# Fitting an antibody to a helix and loop on methylmalonyl-CoA epimerase

How do you grip a surface that mixes small hydrophobic groups, exposed backbone and charges of both signs? Nonpolar patches need a close fit, while polar groups need partners to replace the water they lose on binding. That is the problem this site on bacterial methylmalonyl-CoA epimerase poses for an antibody Fv.

Target sequence: MFGRIDHIGVAVEDIDAAIELYRDGFGMELAHRETVESQGVEAVLLDVGDGHVELLAPLGPDTPVGKYLAKNGTGLHHVAYAVDDIDSALEKIAAAGIQLIDSEPRVGIRDSRVAFLHPRSTGGVLTEIVEPAGGH

Starting Fv: VH: EVQLVQSGAEVKKPGSSVKVSCKASGGTFSKYAISWVRQAPGQGLEWMGVILYKFKVINYAQKFQGRVTITADESTSTAYMELSSLRSEDTAVYYCARRPLDGAAEYSWGQGTLVTVSS VL: NFMLTQPHSVSESPGKTVTISCTRSSGSIRYYFVQWYQQRPGSAPTTVIYEDDKRPSGVPDRFSGSIDSSSNSASLTISGLKTEDEADYYCQSNGEPLLNMVFGGGTKLTVL

Predicted structure:
Amino acid sequence: MFGRIDHIGVAVEDIDAAIELYRDGFGMELAHRETVESQGVEAVLLDVGDGHVELLAPLGPDTPVGKYLAKNGTGLHHVAYAVDDIDSALEKIAAAGIQLIDSEPRVGIRDSRVAFLHPRSTGGVLTEIVEPAGGH
Amino acid sequence: EVQLVQSGAEVKKPGSSVKVSCKASGGTFSKYAISWVRQAPGQGLEWMGVILYKFKVINYAQKFQGRVTITADESTSTAYMELSSLRSEDTAVYYCARRPLDGAAEYSWGQGTLVTVSS
Amino acid sequence: NFMLTQPHSVSESPGKTVTISCTRSSGSIRYYFVQWYQQRPGSAPTTVIYEDDKRPSGVPDRFSGSIDSSSNSASLTISGLKTEDEADYYCQSNGEPLLNMVFGGGTKLTVL
Repeated sequence: MFGRIDHIGVAVEDIDAAIELYRDGFGMELAHRETVESQGVEAVLLDVGDGHVELLAPLGPDTPVGKYLAKNGTGLHHVAYAVDDIDSALEKIAAAGIQLIDSEPRVGIRDSRVAFLHPRSTGGVLTEIVEPAGGH
Repeated sequence: EVQLVQSGAEVKKPGSSVKVSCKASGGTFSKYAISWVRQAPGQGLEWMGVILYKFKVINYAQKFQGRVTITADESTSTAYMELSSLRSEDTAVYYCARRPLDGAAEYSWGQGTLVTVSS
Repeated sequence: NFMLTQPHSVSESPGKTVTISCTRSSGSIRYYFVQWYQQRPGSAPTTVIYEDDKRPSGVPDRFSGSIDSSSNSASLTISGLKTEDEADYYCQSNGEPLLNMVFGGGTKLTVL
């Protein structure tokens, strides 16, 4: 079902300061930067081997990441696993009795298809499954 | 508002079968899990099985495996539970209960269907 | 394969507070949602608590749910008891596999 860890998501307040830490401090290469207005977030991918660190900054306080930051502060937000076929993966996950956040995939960064799983069904870790767009 | 309306009470003889229906109004039928739960007179609640229509998943409690069949008809927004080889201890009120597949795991209950098995 | 254990009955006076326990026999209760259902005589169950501590719309805030990991239990607490709260109360969680609903034995609440 899962091919690899696609990324870990890190919620941050200041995305430029976070880029300075990860790119300049840790030497990670910045692979992509995108504003996703529909999700209220600016996202940055930094390469780490076959996966990524995804930095997430909210576009406003009433966004999902903005609410996360208000409650928890800066920190690990989620883990994402890559799948070949998200529709098939959701079927298997639902058959295992895992509660979903998204029963239908939605658009993610770099035109991926994504779905979140409910953290109470995954041991308290917000979990994303991602089907990368065409060959990525 | 979602409502679950079940078929009427039935009186059955031992060895026969019963099929109870559960019609859902409101919401998209395929976005819910529908469970069947029974309650014998003076007893607690007992889960029988579940259908996840969107994913074509059906799961039965081990106690009822081989006697229970759960089906659904999306065109009528109706789930069915059929219990075969009825015995007197199958006398119970049969409920359907449904929850969304996504978001809040909040159950809604049908009104119940009394099935009486008497010789 | 686990059980949810509830007291058979509890009673308390109007205006007081009652707590009904629900103990999970195996597996850590914090990893599974707990629901609470109210059932009045002759009626279907209705949800009063879902996802451990959340109330459906229309359920009074005097109903609350909680989890205690150290005792591996859930609790339904009803404050400001009213005679209309007299009912059977069932806890429910998930089984093996996780699609399976598992119910507690039920608790009869008497409001004296």

All structures and outcomes here are computed predictions, untested by experiment. Binder residues are marked VH or VL, and numbering runs sequentially along each chain. Each variant is built on the best design so far, called the parent.

## 1. VH K54N, R99S and G103D

How does this variant compare with the parent in predicted affinity?

Result: It falls short.

In the parent, VH Lys54 forms a salt bridge with target Glu104, VH Arg99 hydrogen-bonds to target Gln99, and the VH Gly103 backbone bonds to target Gln99 and Leu100. The variant cannot be placed reliably. Removing positive charges and adding aspartate near an acidic loop may be responsible.

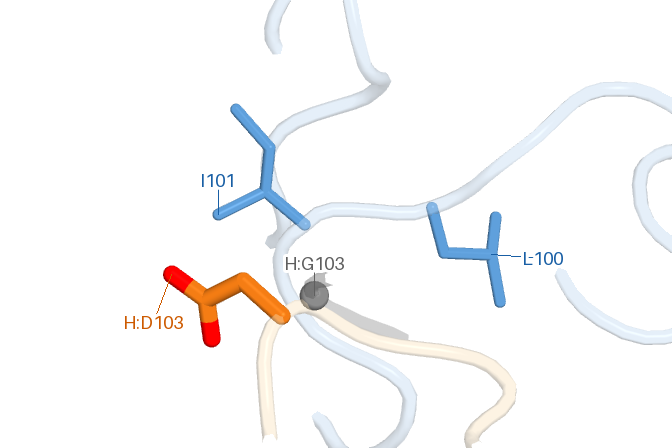
VH G103D near target Leu100 and Ile101, with the old side chain gray, the new one orange and target residues blue. Here and below, any dashes link polar atoms that lie close in one sampled model; a bond that most other predictions lack is treated as absent in the text.

## 2. VH R99N and A105G, VL Y31R

Is this variant predicted to bind less well than the parent?

Result: Yes, less well.

The parent's VL Tyr31 rests against target Gly123, while VH Ala105 grazes target Gln99, the partner of VH Arg99. No dependable pose emerges. Asparagine may be too short to keep that hydrogen bond, and the new VL arginine could repel target Arg120.

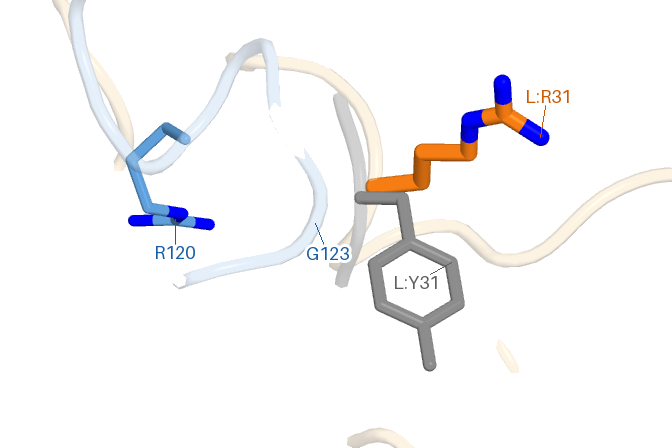
VL Y31R laid onto the parent's pose, near target Arg120 and Gly123.

## 3. VL P97N and L98I

Do these changes enhance predicted binding?

Result: Yes, and both are carried forward.

VL Asn97 meets target Gly97, where proline had no lasting contact. VL Leu98 simply lay against that glycine, whereas isoleucine makes a backbone-to-backbone hydrogen bond with it and touches target Gln99. Removing proline may free CDR-L3 to align its backbone.

Elsewhere, VL Tyr31 gains a backbone hydrogen bond to target Arg120, while VH Arg99 and Leu101 lose bonds to target Gln99, and VH Gly103 loses its bond to target Leu100.

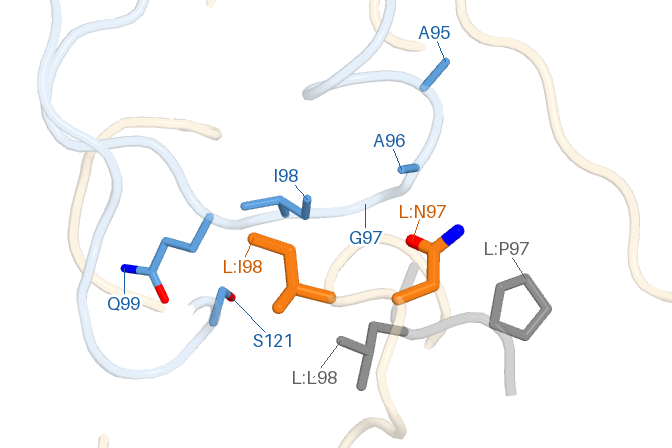
VL P97N and L98I near target Ala95 through Gln99, with the old binder laid onto the new pose.

## 4. VH L52D, VL Y31S

Does the modelled variant hold the target more tightly?

Result: Seemingly not; its grip loosens.

VL Ser31 lacks tyrosine's backbone hydrogen bond to target Arg120, although VL Phe33 gains contact with target His118. VH position 52 only brushes target Ala94 before and after, but a charge beside that nonpolar residue may be costly.

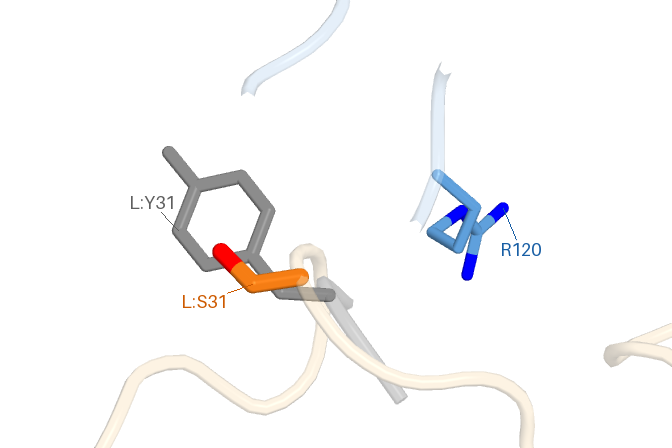
VL Y31S beside target Arg120.

## 5. VH V57I and R99T, VL I98T

Where does computed affinity stand against the parent's?

Result: It falls far short.

The parent sets VH Val57 against target Ala95 and VL Ile98 against target Gly97 and Gln99, with VH Arg99 hardly engaged. The variant's placement is uncertain. Threonine's smaller, more polar side chain may support the CDR-L3 contact poorly, or isoleucine may crowd the target helix.

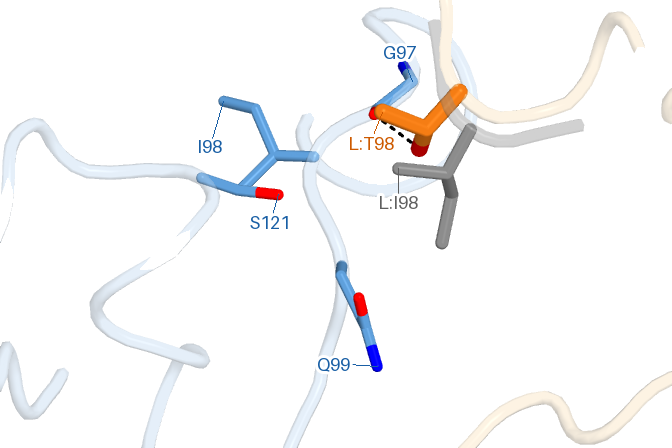
VL I98T near target Gly97, Ile98, Gln99 and Ser121.

## 6. VH K54E, VL F33Y

Is this pair expected to weaken binding?

Result: Yes, greatly.

Glutamate puts a negative charge where VH Lys54 paired with target Glu104, so repulsion is plausible. Tyrosine adds a hydroxyl to the VL Phe33 ring that lay against target Arg120. No trustworthy complex emerges, and the effects cannot be separated.

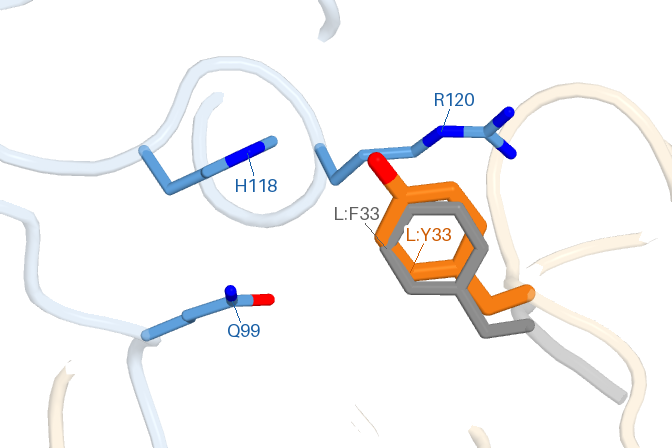
VL F33Y near target Gln99, His118 and Arg120.

## 7. VH K31N, VL N97D

Is modelled binding enhanced by this variant?

Result: No, it is sharply diminished.

In the parent, VH Lys31 touches target Glu104 and VL Asn97 touches target Gly97. The variant has no convincing pose. Both changes make the binder more negative, which may suit neither the glutamate nor the backbone carbonyls around the glycine.

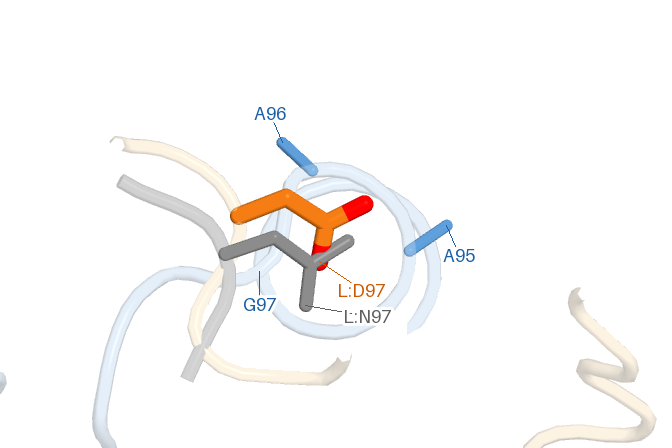
VL N97D beside target Ala95, Ala96 and Gly97.

## 8. VH F55K, VL Y31Q

Does this variant have a tighter predicted grip?

Result: Seemingly not; it is much looser.

VH Phe55 covers target Leu90, Glu91, Ala94 and Leu100, a largely nonpolar patch where helix meets loop. Flexible, charged lysine is probably a poor substitute for that ring. The model cannot settle on a complex, so the fate of VL Tyr31's backbone bond to target Arg120 is unknown.

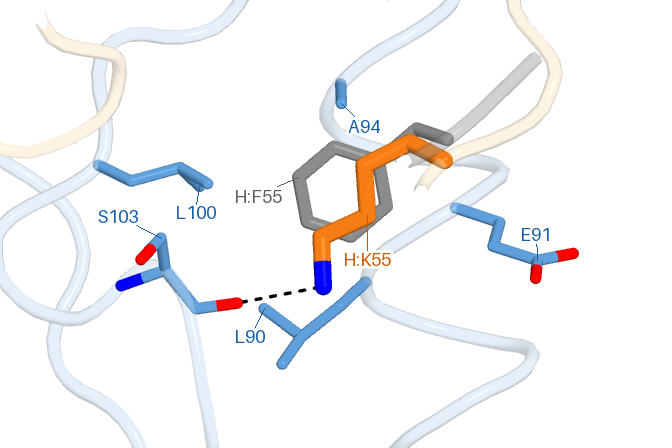
VH F55K near target Leu90, Glu91, Ala94, Leu100 and Ser103.

## 9. VH F55I, VL Y31F and F33Y

How does this variant's expected affinity compare with the parent's?

Result: It is far lower.

Isoleucine keeps VH position 55 hydrophobic but lacks the flat ring that spanned target Leu90 and Leu100, so shape may matter too. Both VL changes alter residues contacting target Arg120. With no reliable placement, either region could be responsible.

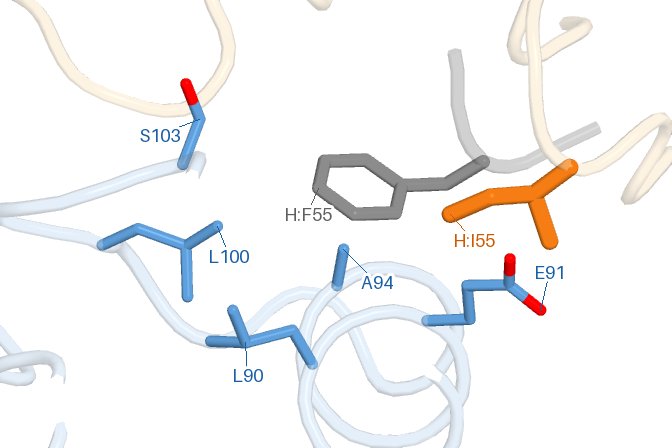
VH F55I near target Leu90, Glu91, Ala94, Leu100 and Ser103.

## 10. VH K31T, VL N97Y

Does the model have this variant binding less well?

Result: Yes, far less well.

Threonine removes the positive charge beside target Glu104, and tyrosine may be too bulky beside target Gly97, though the new contacts are unresolved. As in variant 7, these positions change together, so at least one of the parent's residues seems important.

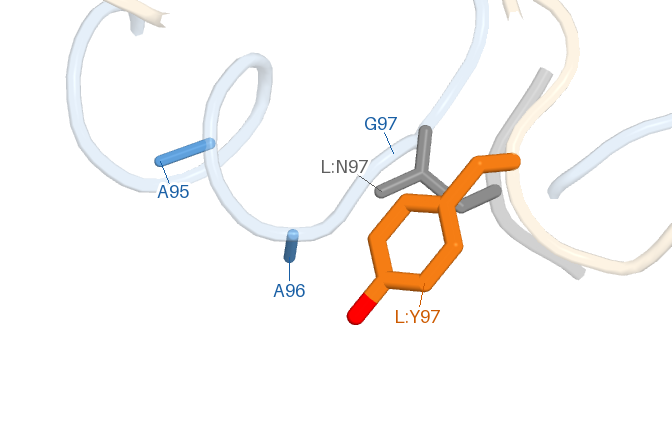
VL N97Y beside target Ala95, Ala96 and Gly97.

## 11. VH F29L, VL Y31S

Does this pair enhance computed binding?

Result: Yes, and the variant becomes the parent.

VH position 29 has no persistent target contact with either side chain. VL Ser31 gives up the backbone bond to target Arg120 and only skims it, so contacts do not explain the gain. Variant 4 put the same serine on the same parent, which points to VH L52D hurting there, VH F29L helping here, or both.

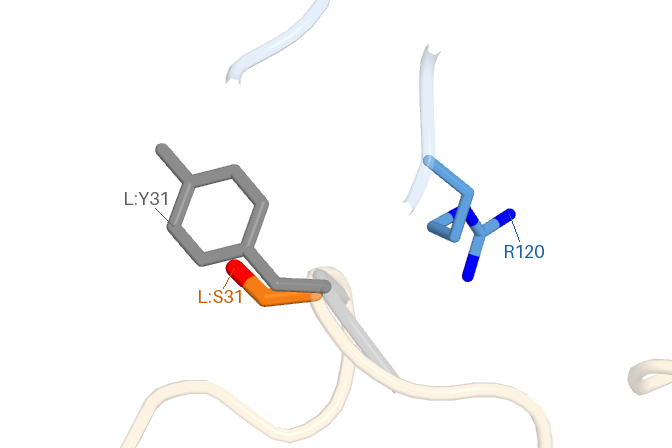
VL Y31S beside target Arg120.

## 12. VH D102E and E106L, VL Y32Q

Is this variant predicted to hold on more tightly?

Result: Seemingly yes, and all three changes are kept.

VH Asp102 hydrogen-bonded to both the side chain and backbone of target Ser103. Glutamate keeps the side-chain bond, trades contact with target Leu100 for Ile101, and adds a backbone hydrogen bond to target Gln99. Its extra length may let CDR-H3 sit more comfortably.

VH Lys56 also gains a salt bridge with target Glu91, VH Leu101 meets target Ser103, and VL Ile98 nestles against target Gly97. VH position 106 stays out of steady contact and VL position 32 still grazes target Arg120, but either could contribute indirectly.

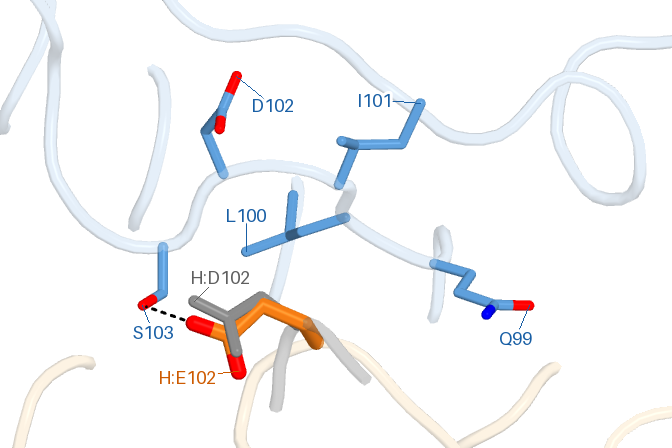
VH D102E along target Gln99 through Ser103.

## 13. VH K54Y and F55W

How does this variant measure up in predicted affinity?

Result: It falls well below the parent.

Tyrosine cannot reproduce VH Lys54's salt bridge to target Glu104, and tryptophan may be too large for the patch around target Leu90 and Ala94. Both are inferences, since the binding geometry is uncertain.

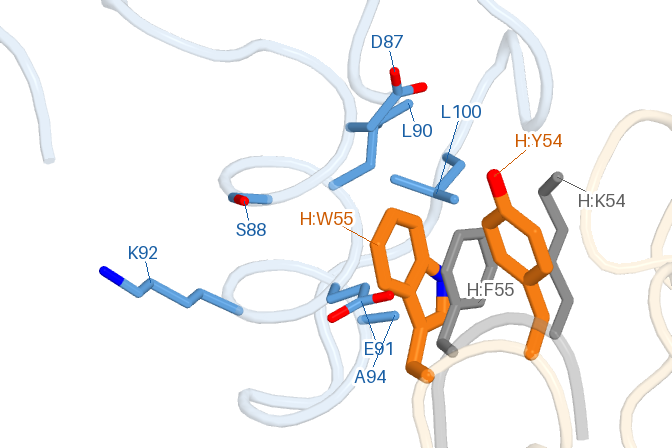
VH K54Y and F55W laid onto the parent's pose, near target Leu90, Glu91, Ala94 and Leu100.

## 14. VH Y53P and A105G

Is this variant expected to bind less well?

Result: No, about as well, so the parent stays.

Neither position steadily touches the target, before or after. VH Glu102 gains a hydrogen bond to the backbone of target Ser103, while VH Lys56 loses its salt bridge with target Glu91. These shifts may roughly cancel.

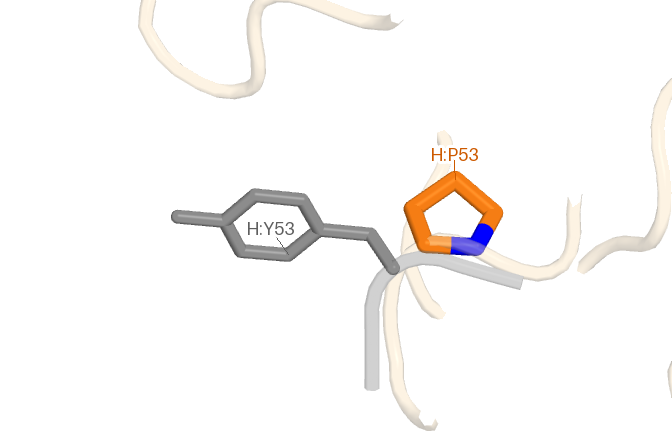
VH Y53P, with no target residue close enough to draw.

## 15. VH K54R, F55R and V57N

Do these changes strengthen modelled binding?

Result: No, it is greatly diminished.

Arginine preserves the charge that faced target Glu104. However, VH Phe55 and Val57, which covered the helix around target Ala94 and Ala95, both become polar. No credible pose results, plausibly because that hydrophobic cover is gone.

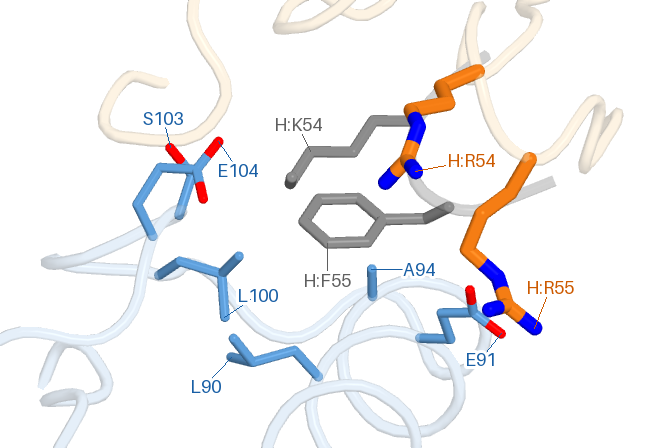
VH K54R and F55R laid onto the parent's pose, near target Leu90, Glu91, Ala94, Leu100 and Glu104.

## 16. VH P100D, VL N94F

Does the computed grip tighten with this pair?

Result: Seemingly not; it stays similar, and neither change is kept.

Old and new residues alike lack stable target contacts. VH Glu102 swaps its backbone bond to target Gln99 for a bond to the backbone of target Ser103, apparently an even trade.

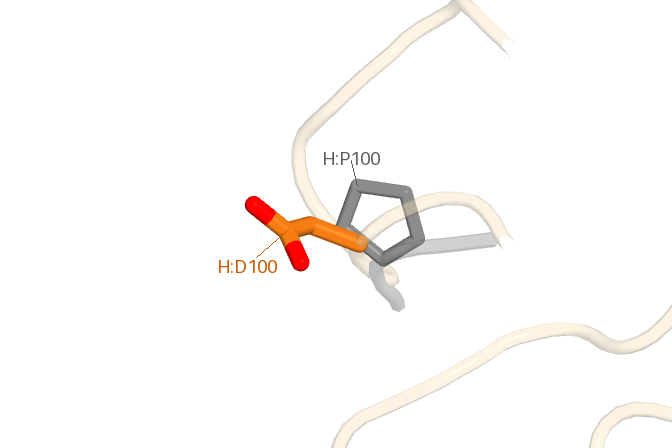
VH P100D, with no target residue near enough to show.

## 17. VH T28S and L52M, VL R30T

How does predicted affinity compare with the parent's?

Result: It matches closely, and the parent is retained.

VH Met52 sits against target Ala94, which leucine only brushed. VL Thr30 keeps the backbone hydrogen bond to target Arg120 while removing a nearby like charge, and VH position 28 stays uninvolved. These seemingly helpful adjustments bring no clear gain.

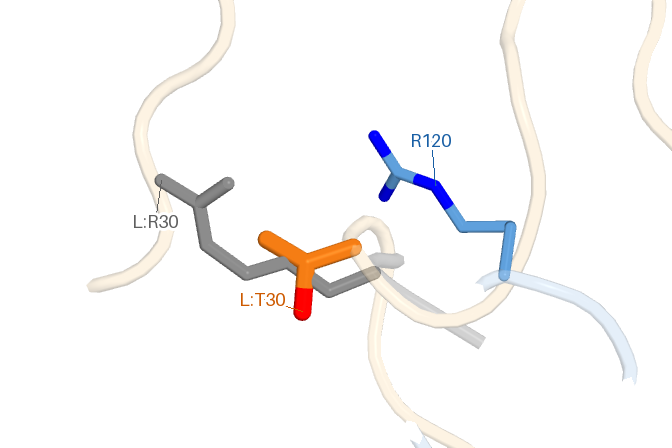
VL R30T beside target Arg120.

## What this target wants

The best design is variant 12, which carries VH F29L, D102E and E106L with VL Y31S, Y32Q, P97N and L98I. It is predicted to bind far better than the starting Fv, with moderate confidence in its interface.

Final Fv: VH: EVQLVQSGAEVKKPGSSVKVSCKASGGTLSKYAISWVRQAPGQGLEWMGVILYKFKVINYAQKFQGRVTITADESTSTAYMELSSLRSEDTAVYYCARRPLEGAALYSWGQGTLVTVSS VL: NFMLTQPHSVSESPGKTVTISCTRSSGSIRSQFVQWYQQRPGSAPTTVIYEDDKRPSGVPDRFSGSIDSSSNSASLTISGLKTEDEADYYCQSNGENILNMVFGGGTKLTVL

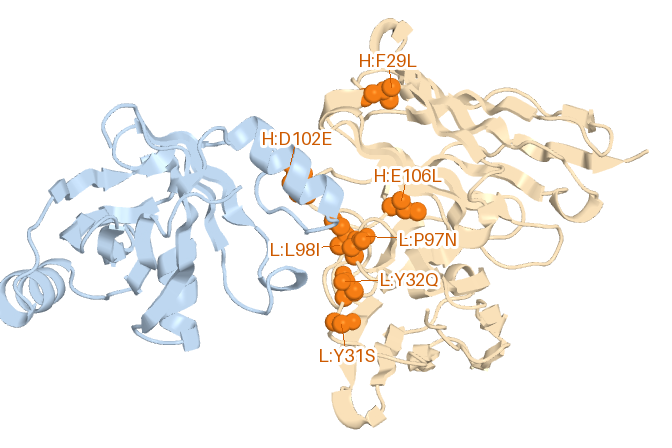
The final complex, with the target pale blue, the binder pale orange and side chains that differ from the start as orange spheres.

At the helix, the predictions favor hydrophobic cover flanked by positive charge. VH Phe55 lies over target Leu90, Ala94 and Leu100, VH Val57 covers target Ala94 and Ala95, and VH Lys54 and Lys56 pair with target Glu104 and Glu91, respectively.

Along the loop, they favor hydrogen bonds backed by close packing: VH Glu102 at target Gln99 and Ser103, VH Leu101 beside that serine, and aliphatic VL Ile98 and Leu99 at target Gly97. Target Arg120 takes an aromatic ring from VL Phe33, a carboxylate from VL Asp52 and a backbone bond from VL position 30, where arginine or threonine serves.

The warnings all come from combined changes, so individual blame is uncertain. Still, the predictions disfavor replacing VH Lys31, Lys54 or Arg99, putting aspartate at VH position 52, and using tyrosine at VL position 33, aspartate or tyrosine at VL position 97, or threonine at VL position 98. Above all, they favor keeping VH Phe55, since every variant with a charged, aliphatic or larger replacement fares far worse.